The target was the ribonuclease P protein component from Francisella tularensis.

Target sequence: NILDKSEIQQAFDSVENKLRTLHFTFLLAKRNIKDPGLCVILTKKYIKKATKRNLCRRIIKESFLLHKDLLDHKSLIVLSKKT

Starting nanobody (VHH), numbered sequentially along the chain: QVQLVESGGGLVQAGGSLRLSCAASRRDIDGYTMAWFRQAPGKEREFVAKIIIIFDIPTYGDSVKGRFTISRDNAEYLVYLQMDSLKPEDTAVYYCAASTDYTYLRKAEAYEYWGQGTQVTVSS

In silico complex, binder last:
Amino acid sequence: NILDKSEIQQAFDSVENKLRTLHFTFLLAKRNIKDPGLCVILTKKYIKKATKRNLCRRIIKESFLLHKDLLDHKSLIVLSKKT
Amino acid sequence: QVQLVESGGGLVQAGGSLRLSCAASRRDIDGYTMAWFRQAPGKEREFVAKIIIIFDIPTYGDSVKGRFTISRDNAEYLVYLQMDSLKPEDTAVYYCAASTDYTYLRKAEAYEYWGQGTQVTVSS
């Protein structure tokens, strides 16, 4: 499930865990329903090429769908980061 | 490593509006979450609003939702708190704060940098 605007705001209020990698920050937030949520926010400031941003969004979404069973009651937030 | 300066406080009648500003000493604040807290006499600091700067994601405390709006300046170093429909209960010193952490951001303890505060007084 792709989060809508209000769900994104609520998710940032309930972040419980984070993992920083070289290119992304991954946040796990509490979600009141079992079906997991996804939010991918990639800024042009950190990832300049639109084609690269679109590729990253696609890969992240595909991986999320493949592993949804690991994310019951969670929203996954993926953010580009300054390298 | 960022210094914060609030401005725009003052006296206003109930039902009125006021706009607070928070100026950061750095022009690039994209890595920060910026927040407003307020403190009435004898009370602990209360979360008012926060904005995750680079992503422009605002969040509000329940007592101000629908009445207050947090936003950023296009110049990237100013954050505003627009306060509408003010009530006497909004009377407090308002503090600007900043953090580089994404966890527990409704808690004052999550914020590393603080301004000196600006007084807002709402009369009946």
């Amino acid at each position: 499930n792709i989060l809508d605007k209000s769900e994104i705001q609520q998710a940032f209020d309930s972040v419980e865990n984070k993992l920083r990698t070289l290119h992304f920050t991954f946040l796990l937030a509490k979600r009141n329903i079992k079906d997991p949520g996804l939010c991918v926010i990639l800024t042009k400031k950190y990832i300049k090429k639109a084609t690269k941003r679109n590729l990253c969004r696609r890969i992240i979404k595909e991986s999320f769908l493949l592993h949804k069973d690991l994310l019951d009651h969670k929203s996954l937030i993926v953010l580009s980061k300054k390298t | 490593q960022v210094q914060l300066v609030e401005s725009g406080g003052g006296l206003v009648q109930a039902g009125g509006s006021l706009r607070l500003s928070c100026a950061a000493s750095r022009r690039d604040i994209d890595g920060y979450t910026m927040a407003w807290f307020r403190q009435a006499p004898g009370k602990e600091r209360e979360f008012v609003a926060k904005i995750i700067i680079i992503f422009d994601i605002p969040t509000y405390g329940d007592s101000v939702k629908g009445r207050f709006t947090i936003s950023r300046d296009n110049a990237e170093y100013l954050v505003y708190l627009q306060m509408d429909s003010l009530k006497p209960e909004d009377t407090a010193v308002y503090y600007c704060a900043a953090s580089t952490d994404y966890t527990y951001l409704r808690k004052a303890e999550a914020y590393e940098y603080w301004g000196q505060g600006t007084q807002v007084t709402v009369s009946s």

All structures and outcomes here came from computer predictions, and none was checked by experiment.

## Candidate 1: I57L and D101W

With I57L in CDR2 and D101W in CDR3, the nanobody ranked far worse than the starting design, which remained the template (the best design so far). I57 had rested against the target's helix at Q9 and F12, while D101 had formed a salt bridge with target K18. The candidate could not be placed reliably. Trading a charge partner for a bulky indole may have been the cost, but the edits were not separated.

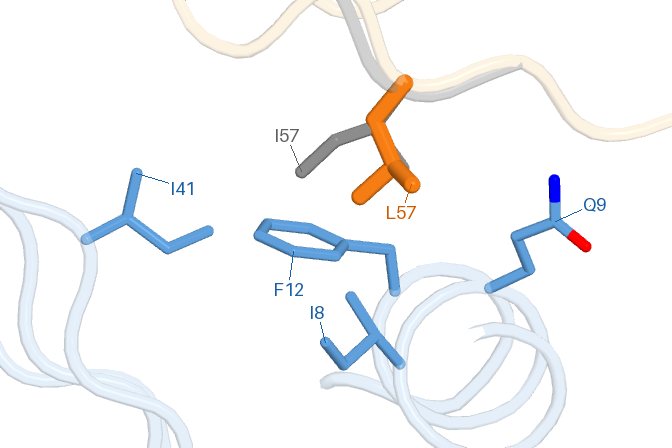
I57L near target I8, Q9, F12 and I41, with the variant laid onto the earlier pose, the old side chain gray, the new one orange and target residues blue. Dashes in these pictures mark polar contacts in a single prediction; the discussion ignores those that don't recur across predictions.

## Candidate 2: K50V and Y104F

K50V in CDR2 plus Y104F in CDR3 also ranked far worse, leaving the template unchanged. K50 had paired with D13 on the target's helix, whereas Y104 only grazed target V15. No dependable binding geometry emerged. Valine is short and uncharged, so losing the salt bridge was the likelier cause.

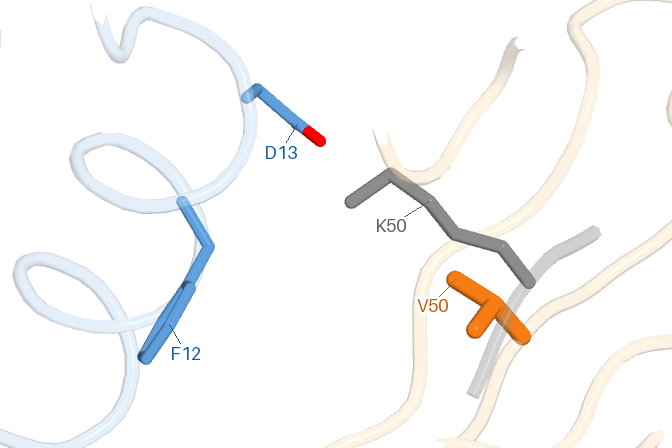
K50V beside target F12 and D13.

## Candidate 3: K50D and D101N

Combining K50D with D101N was expected to hurt badly, and both were dropped. The edits removed the charges behind two salt bridges, to target D13 and K18, and the pose became uncertain. Aspartate at binder position 50 would also face a like charge in D13, which could have added repulsion.

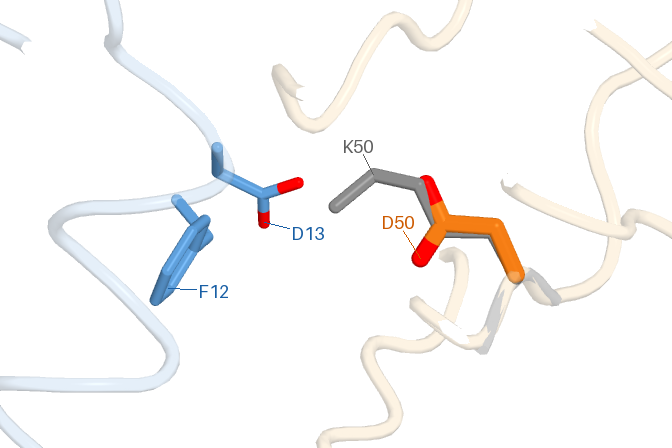
K50D near target F12 and D13, with the variant laid onto the earlier pose.

## Candidate 4: P58L and Y102H

The pair P58L and Y102H ranked far below the template and was discarded. The backbone of P58 in CDR2 had hydrogen-bonded to target Q9, and Y102 in CDR3 had covered the target's strand residues T25, L27 and L79. The new placement was unreliable. Leucine might have loosened the loop, or the smaller, more polar histidine might have suited that largely nonpolar patch poorly.

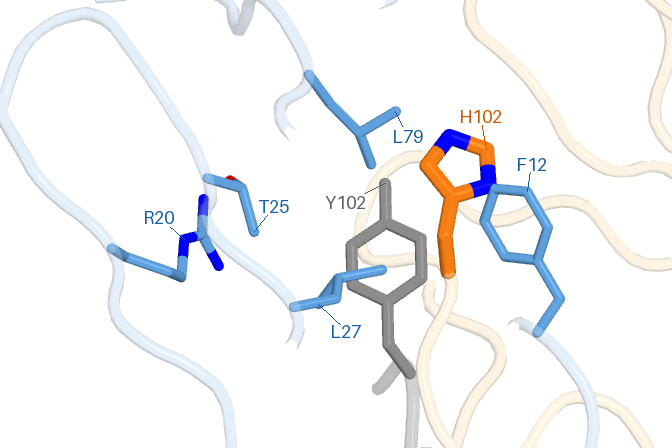
Y102H with target F12, R20, T25, L27 and L79.

## Candidate 5: F55W and T103V

F55W in CDR2 with T103V in CDR3 ranked worse, so the template stood. F55 had lain against target I41, T43 and L79, while T103 just brushed target V15 and E16. Tryptophan may have been too large for the site, though there was no trustworthy pose to confirm it.

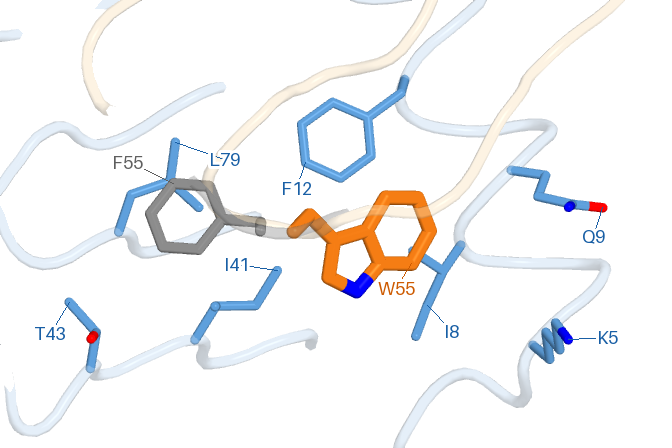
F55W among target K5, I8, Q9, F12, I41, T43 and L79.

## Candidate 6: F55N and I57L

Two CDR2 edits, F55N and I57L, ranked better and became the new template. N55 kept only target I41 from the phenylalanine's contacts, but the neighboring I54 picked up target I41 and L79 while leaving Y46. L57 retained target Q9 and F12 and also reached I8. A smaller residue at 55 may have let I54 settle onto the strands as leucine covered more of the helix. The result also made D101W the stronger suspect in candidate 1.

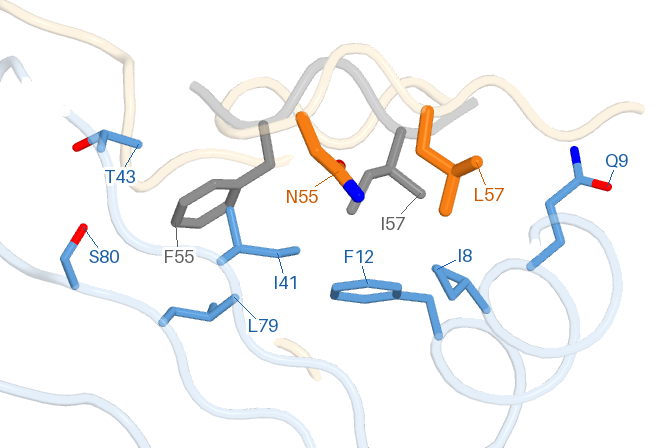
I57L and F55N with target I8, Q9, F12, I41, T43, L79 and S80.

## Candidate 7: G31F and T59V

G31F in CDR1 and T59V in CDR2 were expected to hurt severely and were not kept. The old residues had made only faint contact, G31 with target Y46 and T59 with target D13, and the candidate had no clear position on the target. Those contacts did not explain so large a drop, although both edits put hydrophobic groups near polar surface.

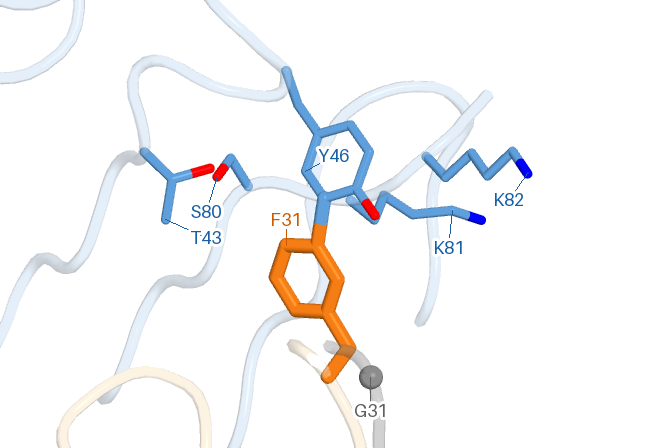
G31F near target T43, Y46, S80, K81 and K82.

## Candidate 8: N55W and Y102D

A far worse ranking followed N55W and Y102D, and the template stayed. N55 had touched target I41, and Y102 now lay against target F12, L27 and L79. The modelled complex was unreliable. Burying a carboxylate among those hydrophobic side chains would probably be costly, and tryptophan at 55 had already appeared in a lower-ranked candidate.

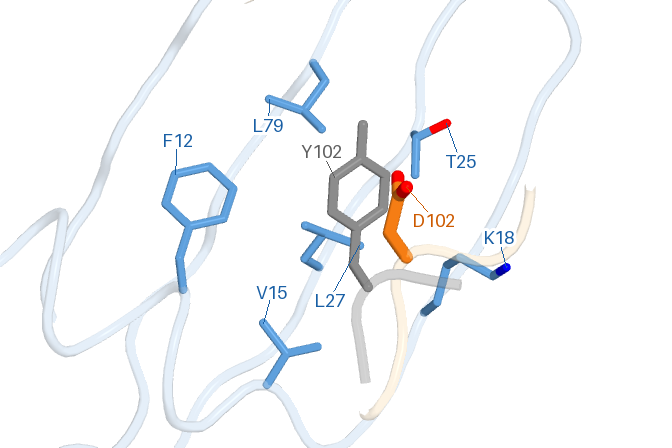
Y102D with target F12, V15, K18, T25, L27 and L79.

## Candidate 9: I52V and I54T

Making I52V and I54T together in CDR2 ranked far worse, and neither was carried forward. I52 had contacted target F12, and I54 had spanned target I41, T43 and L79. No convincing pose remained. Both edits removed nonpolar bulk, and threonine also brought a hydroxyl to a mostly greasy surface.

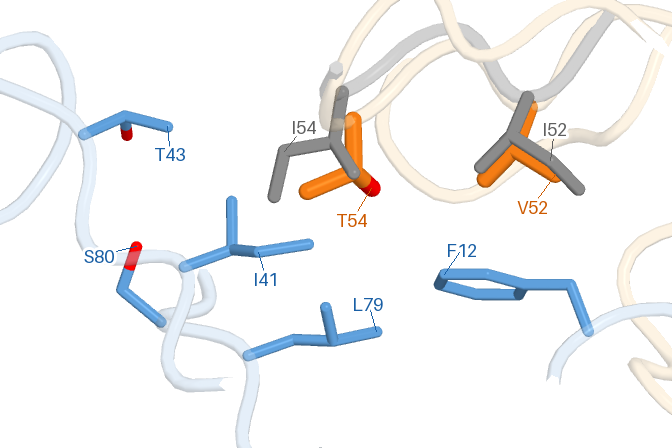
I54T and I52V beside target F12, I41, T43, L79 and S80.

## Candidate 10: Y102N and R106A

The CDR3 edits Y102N and R106A ranked far beneath the template and were set aside. They removed the ring that met target F12, L27 and L79, along with the arginine that bridged to target D13. Either loss could have accounted for the uncertain placement that resulted.

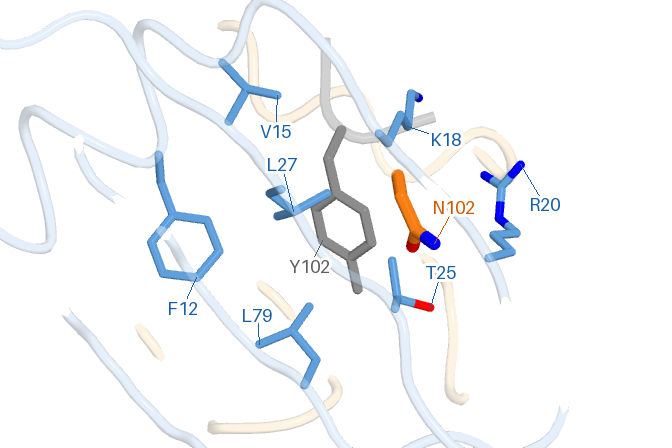
Y102N with target F12, V15, K18, R20, T25, L27 and L79.

## Candidate 11: G31D and I52V

G31D with I52V was expected to help, and both entered the template. Where glycine had merely skimmed target Y46, D31 formed a salt bridge with target R20, a plausible source of the gain. V52 still met target F12, much as isoleucine had. Since valine was tolerated here, I54T looked the likelier problem in candidate 9.

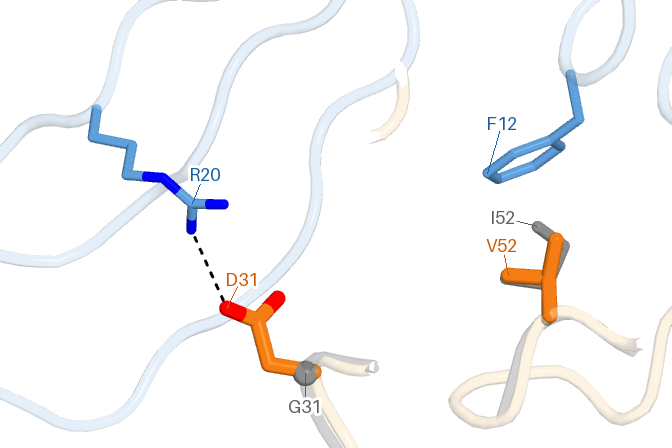
I52V and G31D with target F12 and R20.

## Candidate 12: D30N and Y104K

D30N in CDR1 and Y104K left the ranking about the same, so the template was retained. D30 had both leaned on target K45 and formed a salt bridge with it, while N30 lay against target Y46 instead. Y104 had grazed target V15 and E16, and K104 found no lasting partner. Elsewhere, binder T59 gained a hydrogen bond to target Q9, and binder R106 lost its close packing with target D13. Gains and losses may have balanced, suggesting that the K45 bridge was replaceable.

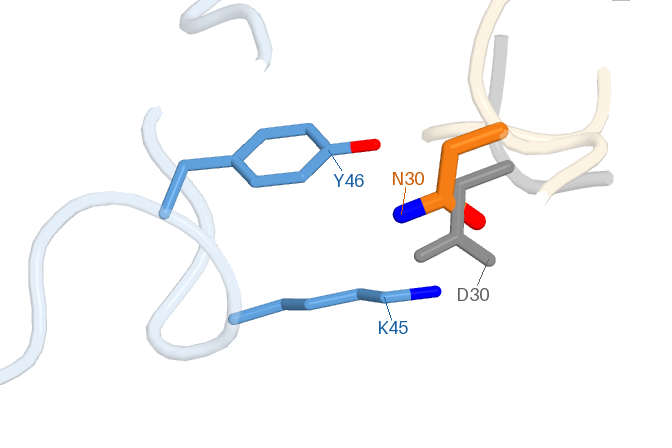
D30N beside target K45 and Y46.

## Candidate 13: D101N and T103I

With D101N and T103I, the candidate ranked better and took over as template. N101 gave up the salt bridge to target K18, keeping only a light touch, and binder R106 again lost packing with target D13. I103 held the threonine's contacts with target V15 and E16 and extended to N17. The larger nonpolar side chain may have outweighed the lost charge pair. Tolerance of D101N here also pointed to K50D as the trouble in candidate 3.

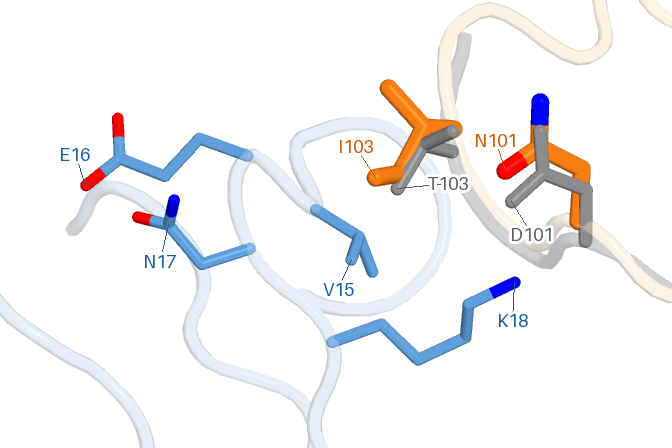
T103I and D101N along target V15, E16, N17 and K18.

## Candidate 14: D30S and N101G

D30S plus N101G ranked far worse, and both were rejected. D30 had been nestled against target K45 and Y46, with a salt bridge to the first and a hydrogen bond to the second. S30 made only a hydrogen bond to K45, and binder D31 traded its bridge with target R20 for a hydrogen bond to Y46. G101, like the asparagine, hardly met target K18. Losing both of these CDR1 salt bridges probably mattered, though glycine could also have made CDR3 too flexible.

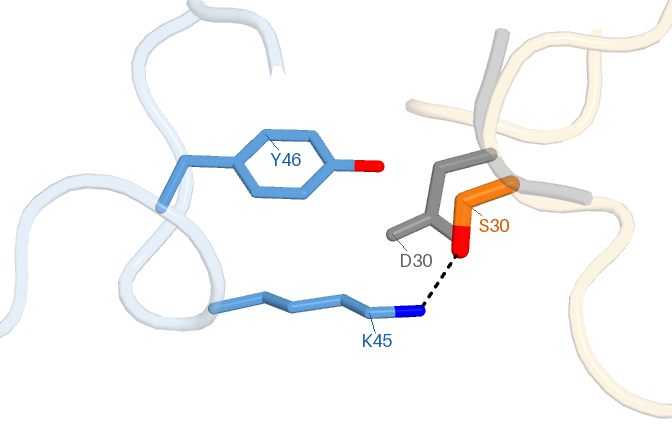
D30S next to target K45 and Y46.

## Candidate 15: T100N and Y104G

T100N and Y104G, both in CDR3, were expected to help and were adopted into the template. N100 made the same backbone hydrogen bond to target R20 as threonine had, and neither Y104 nor G104 held a consistent contact with the target. The contacts therefore did not explain the improvement. A more comfortable loop conformation was one possibility.

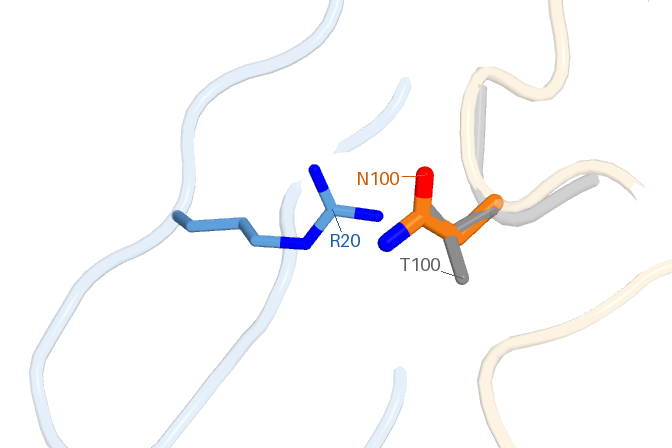
T100N beside target R20.

## Candidate 16: T59D and N101Y

T59D together with N101Y ranked worse, and the template held. T59 had hydrogen-bonded to target Q9, whereas D59 sat close to the negative charge of target D13. N101, which in this template hydrogen-bonded to target K18, gave way to a tyrosine that scarcely reached it. The binder also lost the P58 backbone bond to target Q9 and the R106 bridge to target D13, so repulsion may have disturbed its hold on the helix.

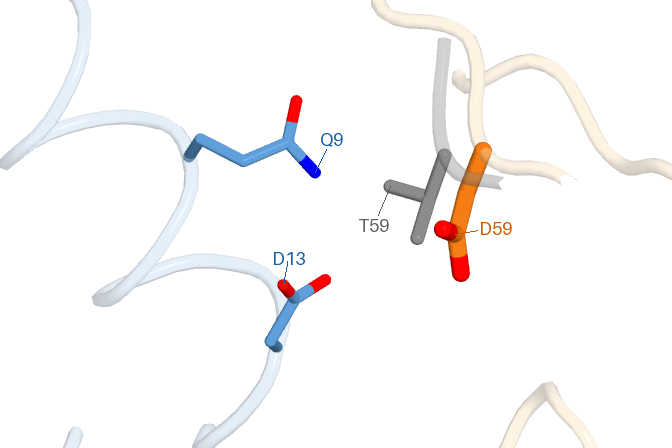
T59D near target Q9 and D13.

## The final design and the target's preferences

Candidate 15 was the best overall, ranking far better than the start with a confidently predicted interface. It carried G31D, I52V, F55N, I57L, T100N, D101N, T103I and Y104G.

Final sequence: QVQLVESGGGLVQAGGSLRLSCAASRRDIDDYTMAWFRQAPGKEREFVAKIVIINDLPTYGDSVKGRFTISRDNAEYLVYLQMDSLKPEDTAVYYCAASNNYIGLRKAEAYEYWGQGTQVTVSS

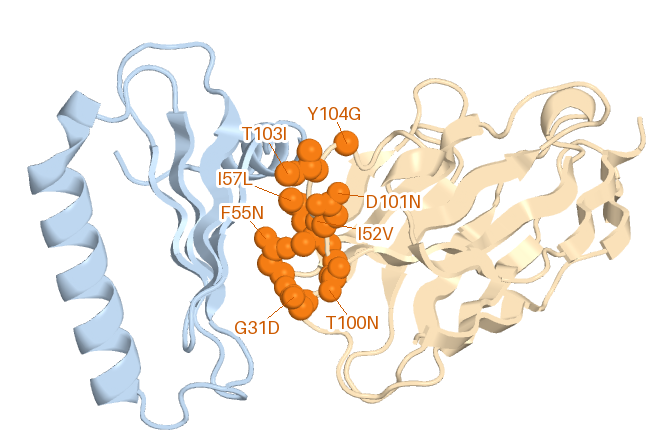
The whole final complex, with the target pale blue, the binder pale orange and side chains that differ from the start shown as orange spheres.

Because edits came in pairs, the lessons for single positions were inferences. The predictions favored a hydrophobic center: binder V52 and L57 on the helix around target F12, I54 over target I41, T43 and L79, and Y102 against target F12, L27 and L79. A modest asparagine suited binder position 55, and isoleucine at 103 followed target V15 to N17.

Around that center, they favored complementary charges, with binder K50 and R106 facing target D13, and binder D28, D30 and D31 facing target K82, K45 and R20, respectively. Hydrogen bonds completed the edge, from binder T59 and the P58 backbone to target Q9, the N100 backbone to target R20, and N101 to target K18. Binder position 104 needed no side chain.

The predictions argued against acidic residues near target D13, removing that residue's basic partners, bulky aromatics at binder positions 31, 55 and 101, and smaller polar replacements for the binder's I54 or Y102.